# Shaping a nanobody against a DUF551 protein

A lone phenylalanine, in a loop just past a helix, stands out at the site studied here, with aliphatic and charged side chains for neighbors. It belongs to the target, a DUF551 domain-containing protein from Gammaproteobacteria, and the binder is a 120-residue nanobody.

Target sequence: MNWIEIKEKYPEQWLLVEADKAHTTPSKRRHLDRISVLEQCSDGSSAFKSYREILNVFPDREYYYVHTS

Starting nanobody: EVQLAESGGGLVEPGGSLRLSCAASGRIFRLYSMGWGRQAPGKQRELVATINHLGIPLYVDSVKGRFTISRDNAKNTVYLQMNSLKPEDTAVYYCNAGHGANRNLDFASWGQGTQVTVSS

Computed backbone of the complex, before any changes:
Amino acid sequence: MNWIEIKEKYPEQWLLVEADKAHTTPSKRRHLDRISVLEQCSDGSSAFKSYREILNVFPDREYYYVHTS
Amino acid sequence: EVQLAESGGGLVEPGGSLRLSCAASGRIFRLYSMGWGRQAPGKQRELVATINHLGIPLYVDSVKGRFTISRDNAKNTVYLQMNSLKPEDTAVYYCNAGHGANRNLDFASWGQGTQVTVSS
């Protein structure tokens, strides 16, 4: 999914996501081309905790915790 | 690092069945892709089946229709139900934990393995 599709499917909530495909633009911004939703989180703190834990296990992967609003 | 413990292997006749279990450590098991690989004597380890964090399975062609992978997130456990076993299925079976949506095997996250022997 792209970010527009994710915001439509998961409105107004915290998510833990993985960027399956991404690239860095010439302006040094990270653009996420393909995104998988790993978890719908109850709040920002739980999203951050899950983010830290999965990144610690798979440090090579690109994870984000984000709110869709 | 994930701690993984395989069990359920054994000796079975051709056409028989076995159910493998893999217990995993960690609070975030629900976020892993889990999988089974196998290694026969003198061969490289090969993928058998994976199951992503949503419970969607993927099988290699040689086991499709005979093997079923499943997961129980409450018990931090993944299962491999193996039916219609053939001598070619004889191998050490290893559990694997991979990152979320990606189904590739992660060689750093393998258990000790459980032996499956299919013989008359």

All structures and binding effects here are computed predictions, and none comes from an experiment. Residues are numbered sequentially along each chain, not by an antibody scheme. Every substitution is made in the nanobody, and each variant is built from and compared with the template, meaning the best design so far. The first template is the starting nanobody, which has no reliably modelled position on the target.

## Variant 1

Is Ala101→Met/Phe107→Glu predicted to be a poorer binder than the template?

Yes, a poorer one. In CDR3, a methyl group grows into a long, flexible side chain and an aromatic ring gives way to an acid. Neither design docks convincingly, so contacts cannot explain the difference, and the template stays.

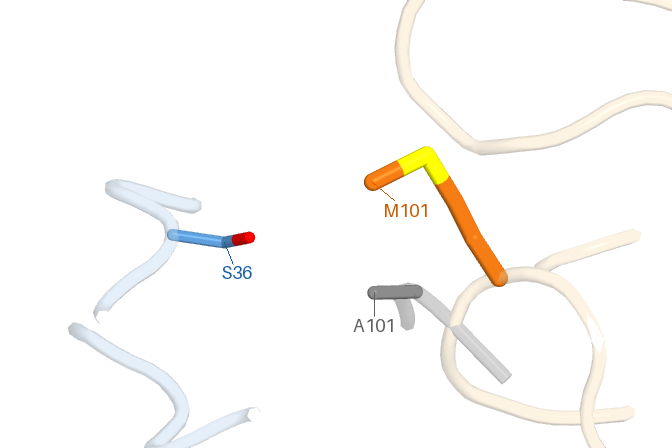
Ala101→Met near target Ser36 in superimposed designs, with the old side chain gray, the new one orange and target residues blue. Each close-up shows one of several predicted models, with close polar atoms joined by dashes; the description keeps to bonds found in a majority of the models.

## Variant 2

Which better describes Tyr32→Gln/Ala101→Met: a stronger predicted binder than the template, or a weaker one?

A weaker one. Methionine in CDR3 now comes with a flexible amide in place of a CDR1 aromatic ring. The binding mode remains uncertain, so neither substitution can be tied to a lost contact, and the pair is dropped.

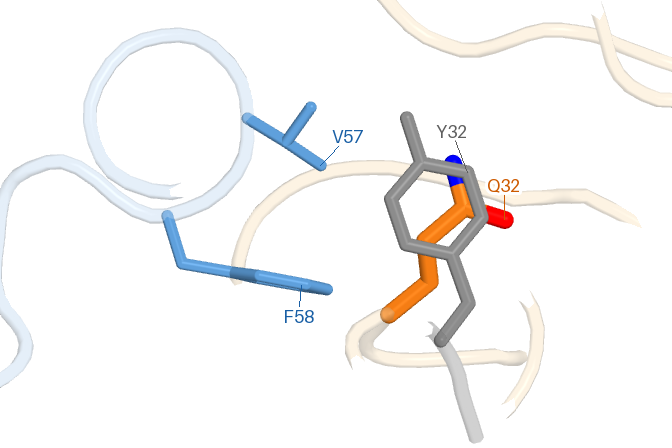
Tyr32→Gln with target Val57 and Phe58.

## Variant 3

What is the expected affinity change for Arg27→Gly/Arg30→His/Leu31→Phe/Gly98→Gln?

A decrease. CDR1 loses two arginines and gains a phenyl ring, while a flexible CDR3 glycine acquires a side chain. Shedding positive charge may be unhelpful near an acidic surface, but there is no trustworthy complex to support that inference. The template is unchanged.

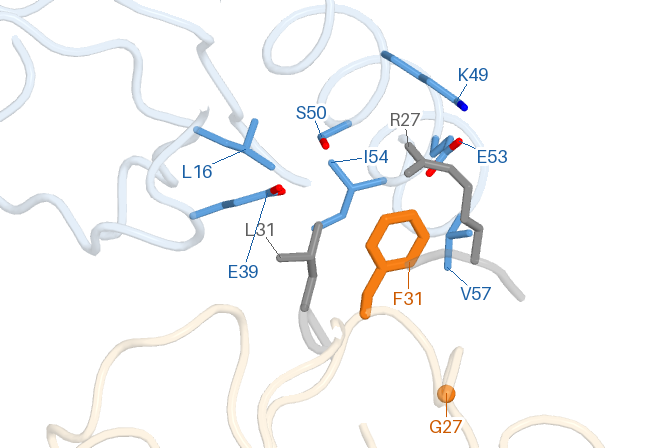
Leu31→Phe and Arg27→Gly with target Leu16, Glu39, Lys49, Ser50, Glu53, Ile54 and Val57.

## Variant 4

In predicted binding, is Arg27→Gly/Leu31→Ile/His99→Lys/Gly100→Met an improvement or a regression?

A regression. CDR1 loses an arginine and gains a β-branched residue, and CDR3 takes on two long side chains. With no dependable placement before or after, the cause is unresolved, and none of the four is kept.

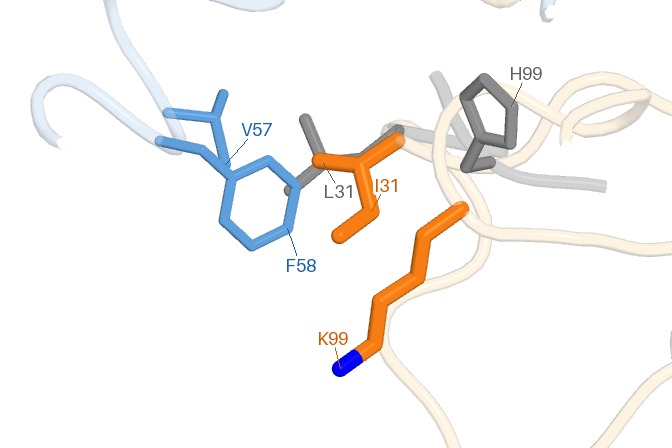
Leu31→Ile and His99→Lys near target Val57 and Phe58 in superimposed designs.

## Variant 5

Does Leu31→Phe/Ala97→Ile/Asn102→Leu/Asp106→Ser render the nanobody less effective at binding, as modelled?

Yes, less effective. One substitution in CDR1 and three in CDR3 make the loops more hydrophobic overall. The extra nonpolar bulk does not settle the nanobody on the target, and the set is discarded.

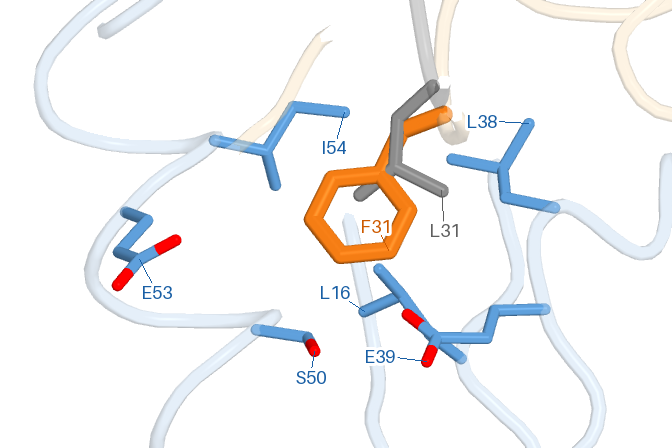
Leu31→Phe with target Leu16, Leu38, Glu39, Ser50, Glu53 and Ile54.

## Variant 6

Should we expect Tyr32→Gln/Asn104→Thr to leave binding intact, or change it?

The prediction is a change for the worse. The CDR1 ring again becomes an amide, this time alongside an exchange of small polar residues in CDR3. No reliable contacts are available to interpret, and the starting design remains the template.

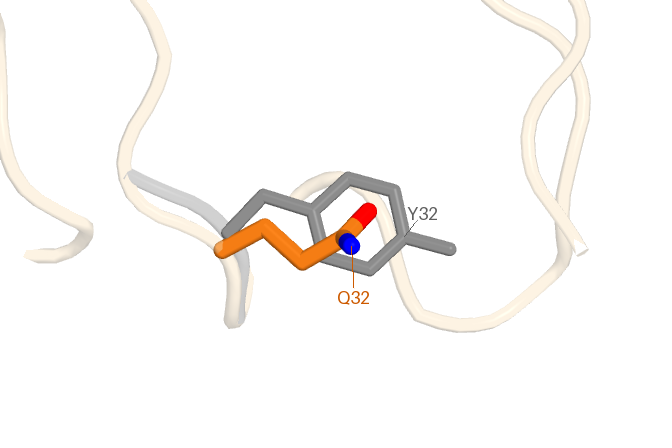
Tyr32→Gln in superimposed designs, with no target residue close enough to draw.

## Variant 7

Is Ala101→Met/Phe107→Glu/Ala108→Leu predicted to be a poorer binder than the template?

Yes, it is poorer. This adds a larger aliphatic side chain to the CDR3 pair from variant 1. The docking is still ambiguous and offers no explanation, and all three substitutions are set aside.

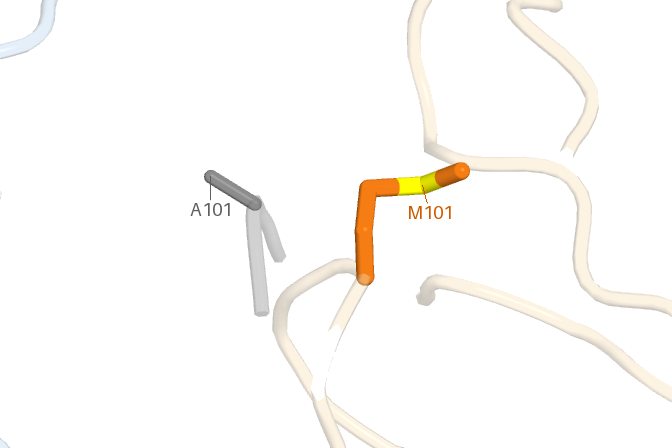
Ala101→Met in superimposed designs, with no target residue near enough to show.

## Variant 8

Which better describes His53→Ser/Arg103→Gly: a stronger predicted binder than the template, or a weaker one?

A stronger one, and it becomes the template. Where no reliable complex existed, there is now a defined interface. Ser53 in CDR2 hydrogen-bonds to the backbone of target Leu38, in a strand, while Gly103 in CDR3 makes no lasting contact.

A short hydroxyl side chain plausibly reaches that backbone where an imidazole would be too bulky. Removing the arginine could also free CDR3 to rearrange, so the gain belongs to the pair.

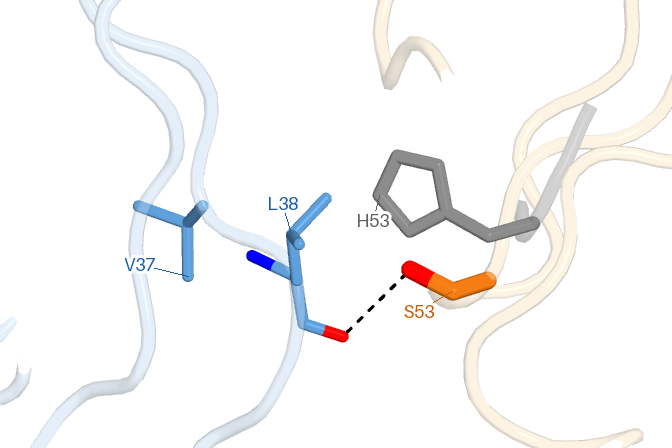
His53→Ser with target Val37 and Leu38.

## Variant 9

What is the expected affinity change for Ala101→Phe/Asn102→Arg?

A large decrease. In the template's CDR3, Ala101 grazes target Glu18 and Ser36, and Asn102 just reaches Ser36. With phenylalanine and arginine there, the defined binding mode disappears. A rigid ring and a long cation side by side may crowd these target strands, though either could be the main problem. Variant 8 remains the template.

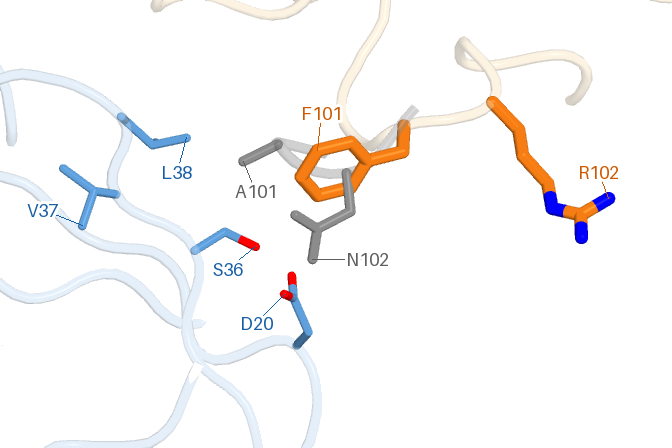
Ala101→Phe and Asn102→Arg near target Asp20, Ser36, Val37 and Leu38 in superimposed designs.

## Variant 10

In predicted binding, is Ile28→Ser/Tyr32→Leu/Leu54→Asp/Gly98→Asp an improvement or a regression?

A severe regression, and it is dropped. In the template's CDR1, Ile28 rests against target Glu53, Ile54 and Val57 on the helix, and Tyr32 covers target Val57 and Phe58. Leu54 in CDR2 lies against target Val37 and Leu38, and Gly98 in CDR3 brushes target Phe58.

The variant cannot be placed reliably. It probably gives up too much nonpolar contact while bringing two acids to an already acidic site, but the four effects cannot be separated.

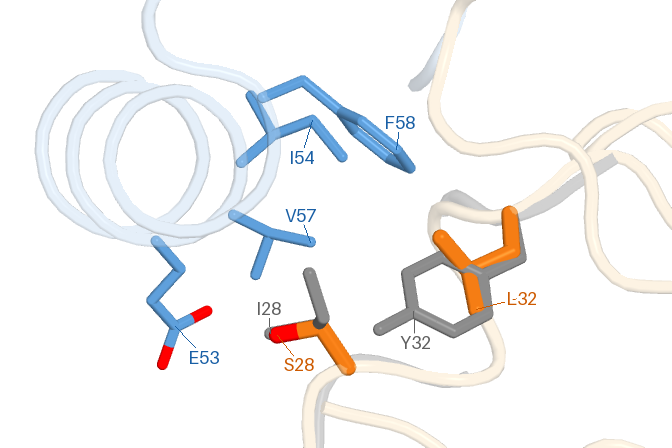
Ile28→Ser and Tyr32→Leu near target Glu53, Ile54, Val57 and Phe58 in superimposed designs.

## Variant 11

Does Leu31→Ile/Tyr32→Leu/Gly100→Ser/Ala101→Ser render the nanobody less effective at binding, as modelled?

Yes, far less effective. The template's Leu31 nestles among target Leu16, Glu39, Ser50 and Ile54, between strands and helix, with Tyr32 on target Val57 and Phe58. In CDR3, the Gly100 backbone hydrogen-bonds to target Glu18, and Ala101 lightly touches target Glu18 and Ser36.

These mostly mild substitutions leave no convincing complex, and the template stays. Isoleucine branches closer to the backbone than leucine and may fit poorly, or serine may disfavor a backbone shape that glycine allows.

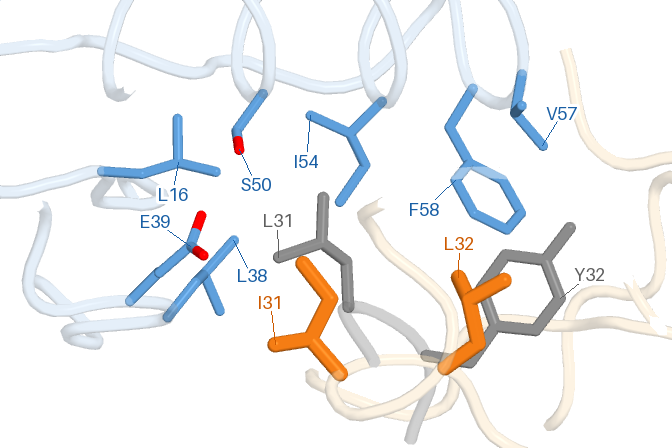
Leu31→Ile and Tyr32→Leu with target Leu16, Leu38, Glu39, Ser50, Ile54, Val57 and Phe58.

## Variant 12

Should we expect Tyr32→Gln/Leu58→Asp/Ala101→Met/Phe107→Glu to leave binding intact, or change it?

The prediction is a change for the better, and all four carry forward. Gln32 only skims target Phe58, where tyrosine lay against both Val57 and Phe58. Met101 loses alanine's light contacts with target Glu18 and Ser36, and nanobody positions 58 (CDR2) and 107 (CDR3) have no persistent contact before or after.

Elsewhere, nanobody Ile28 gains contact with target Phe58 as His99 loses it, and Ser53 now also leans on target Leu38. The benefit may therefore come from a subtle reseating of the loops. Three of these substitutions appeared in losing variants of the starting design, which suggests that their value depends on context.

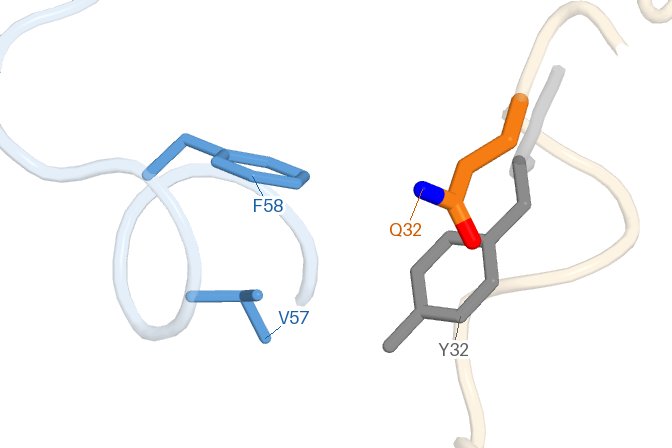
Tyr32→Gln with target Val57 and Phe58.

## Variant 13

Is Arg30→Gln/Leu31→Asn/Gln32→Pro/Ser53→Arg predicted to be a poorer binder than the template?

Yes, a much poorer one. The template's Arg30 forms salt bridges with target Glu39 and Glu53 and a hydrogen bond to target Ser50. Leu31 sits against target Leu16, Glu39 and Ile54, Gln32 skims target Phe58, and Ser53 holds target Leu38 by a backbone hydrogen bond and close contact.

The variant has no well-defined complex and is discarded. Glutamine cannot form salt bridges, asparagine suits a nonpolar patch poorly, proline constrains CDR1, and arginine is probably too long for serine's place. Any of these could contribute.

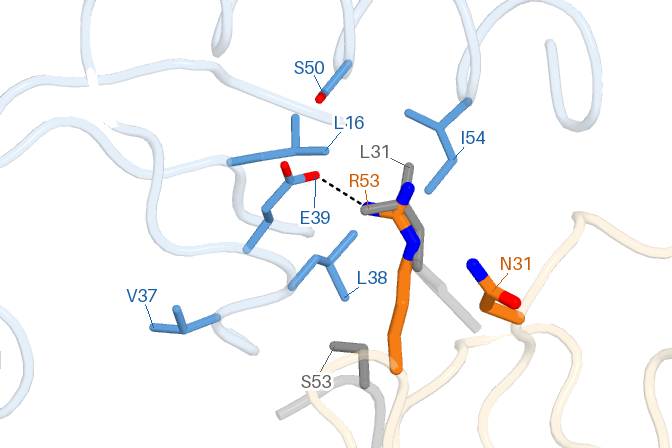
Ser53→Arg and Leu31→Asn with target Leu16, Val37, Leu38, Glu39, Ser50 and Ile54.

## Variant 14

Which better describes Leu31→Asn/Gln32→Val: a stronger predicted binder than the template, or a weaker one?

A far weaker one, so the template stays. Even with Arg30 and Ser53 retained, the modelled interface falls apart. Leu31 has substantial contact with target Leu16, Glu39 and Ile54, whereas Gln32 has only a glancing one with target Phe58. Losing the leucine is thus the likelier cause, although valine may also distort CDR1.

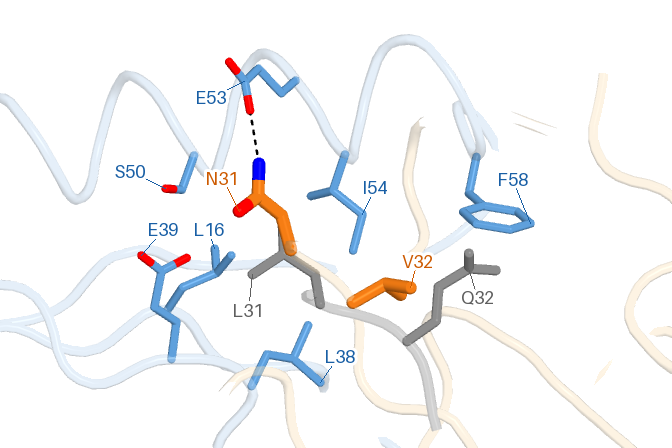
Leu31→Asn and Gln32→Val with target Leu16, Leu38, Glu39, Ser50, Glu53, Ile54 and Phe58.

## Variant 15

What is the expected affinity change for Asn52→Ser/Asn104→Thr/Ala108→Leu?

A large increase, making this the new template. Position 52 in CDR2 and positions 104 and 108 in CDR3 have no sustained contact with the target before or after. The gains appear at other nanobody residues: Leu31 regains target Ser50, and His99 returns to target Phe58 and adds a backbone hydrogen bond with target Tyr63.

The substitutions may support loop shapes that present these residues better. That is an inference, and none of the three can be credited alone.

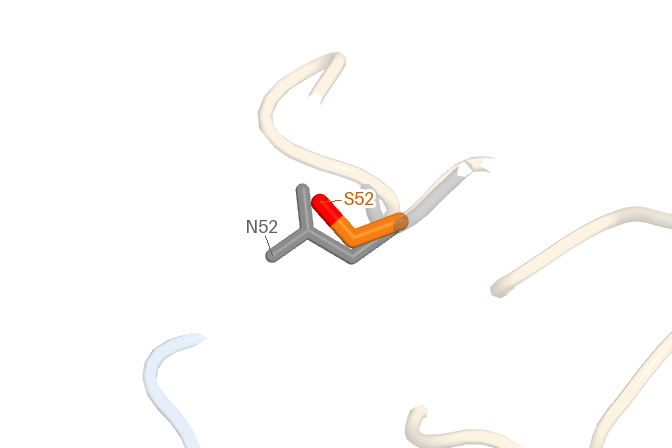
Asn52→Ser, with no target residue close enough to draw.

## Variant 16

In predicted binding, is Leu54→Val/Gly100→Asp an improvement or a regression?

A major regression, and the pair is rejected. The template's Leu54 rests on target Val37, while Gly100 lies just within reach of target Glu18, Leu38 and Ile54. The variant loses any reliable placement. Valine may be too short to keep leucine's contact, and aspartate would put bulk and negative charge into a tight space beside target Glu18.

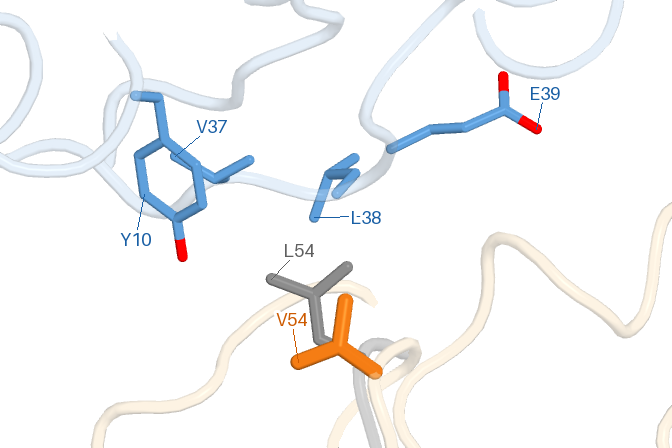
Leu54→Val near target Tyr10, Val37, Leu38 and Glu39 in superimposed designs.

## What this target wants

The best design is variant 15, which combines the substitutions of variants 8, 12 and 15. It is predicted to bind far better than the starting nanobody, with a confidently modelled interface.

Final nanobody: EVQLAESGGGLVEPGGSLRLSCAASGRIFRLQSMGWGRQAPGKQRELVATISSLGIPDYVDSVKGRFTISRDNAKNTVYLQMNSLKPEDTAVYYCNAGHGMNGTLDELSWGQGTQVTVSS

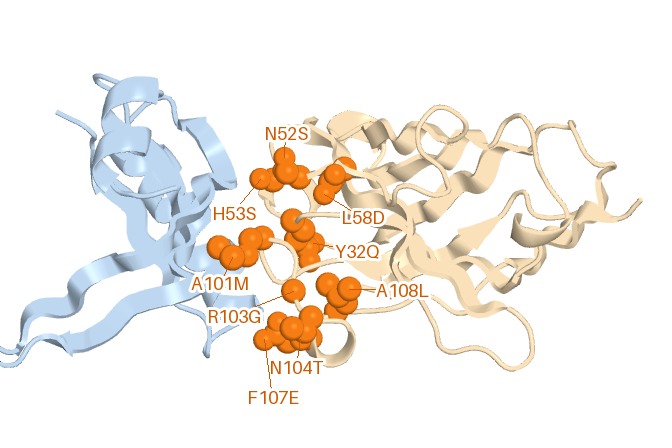
The whole final complex, with the target pale blue, the nanobody pale orange and side chains that differ from the start as orange spheres.

In CDR1, the predictions favor aliphatic side chains around a positive charge. Ile28 covers target Glu53, Ile54, Val57 and Phe58, and Leu31 fits among target Leu16, Glu39, Ser50 and Ile54. Between them, Arg30 pairs with target Glu39 and Glu53 and hydrogen-bonds to target Ser50.

In CDR2, they favor a small hydroxyl at position 53 for the backbone of target Leu38, and leucine at 54 against target Val37.

In CDR3, they favor a ring that can both stack and hydrogen-bond at position 99. In the final model, His99 hydrogen-bonds to target Glu18 and Arg61, lies against target Phe58 and Arg61, and makes a backbone hydrogen bond with target Tyr63. The flexible Met101 now rests on target Glu18, Asp20 and Ser36, with its backbone bonded to Glu18, and the acidic Glu107 forms a salt bridge with target Arg61. Ser52, Gly103, Thr104 and Leu108 are worth keeping too, since they arrive with predicted gains despite making no lasting contact.

The predictions disfavor replacing Leu31 or Gly100, putting polar or shorter residues at 28 and 54, removing the charge at 30, and adding bulk at 53 or a phenylalanine–arginine pair at 101 and 102. Every variant carries several substitutions, so these cautions are firmer for the combinations than for any single position.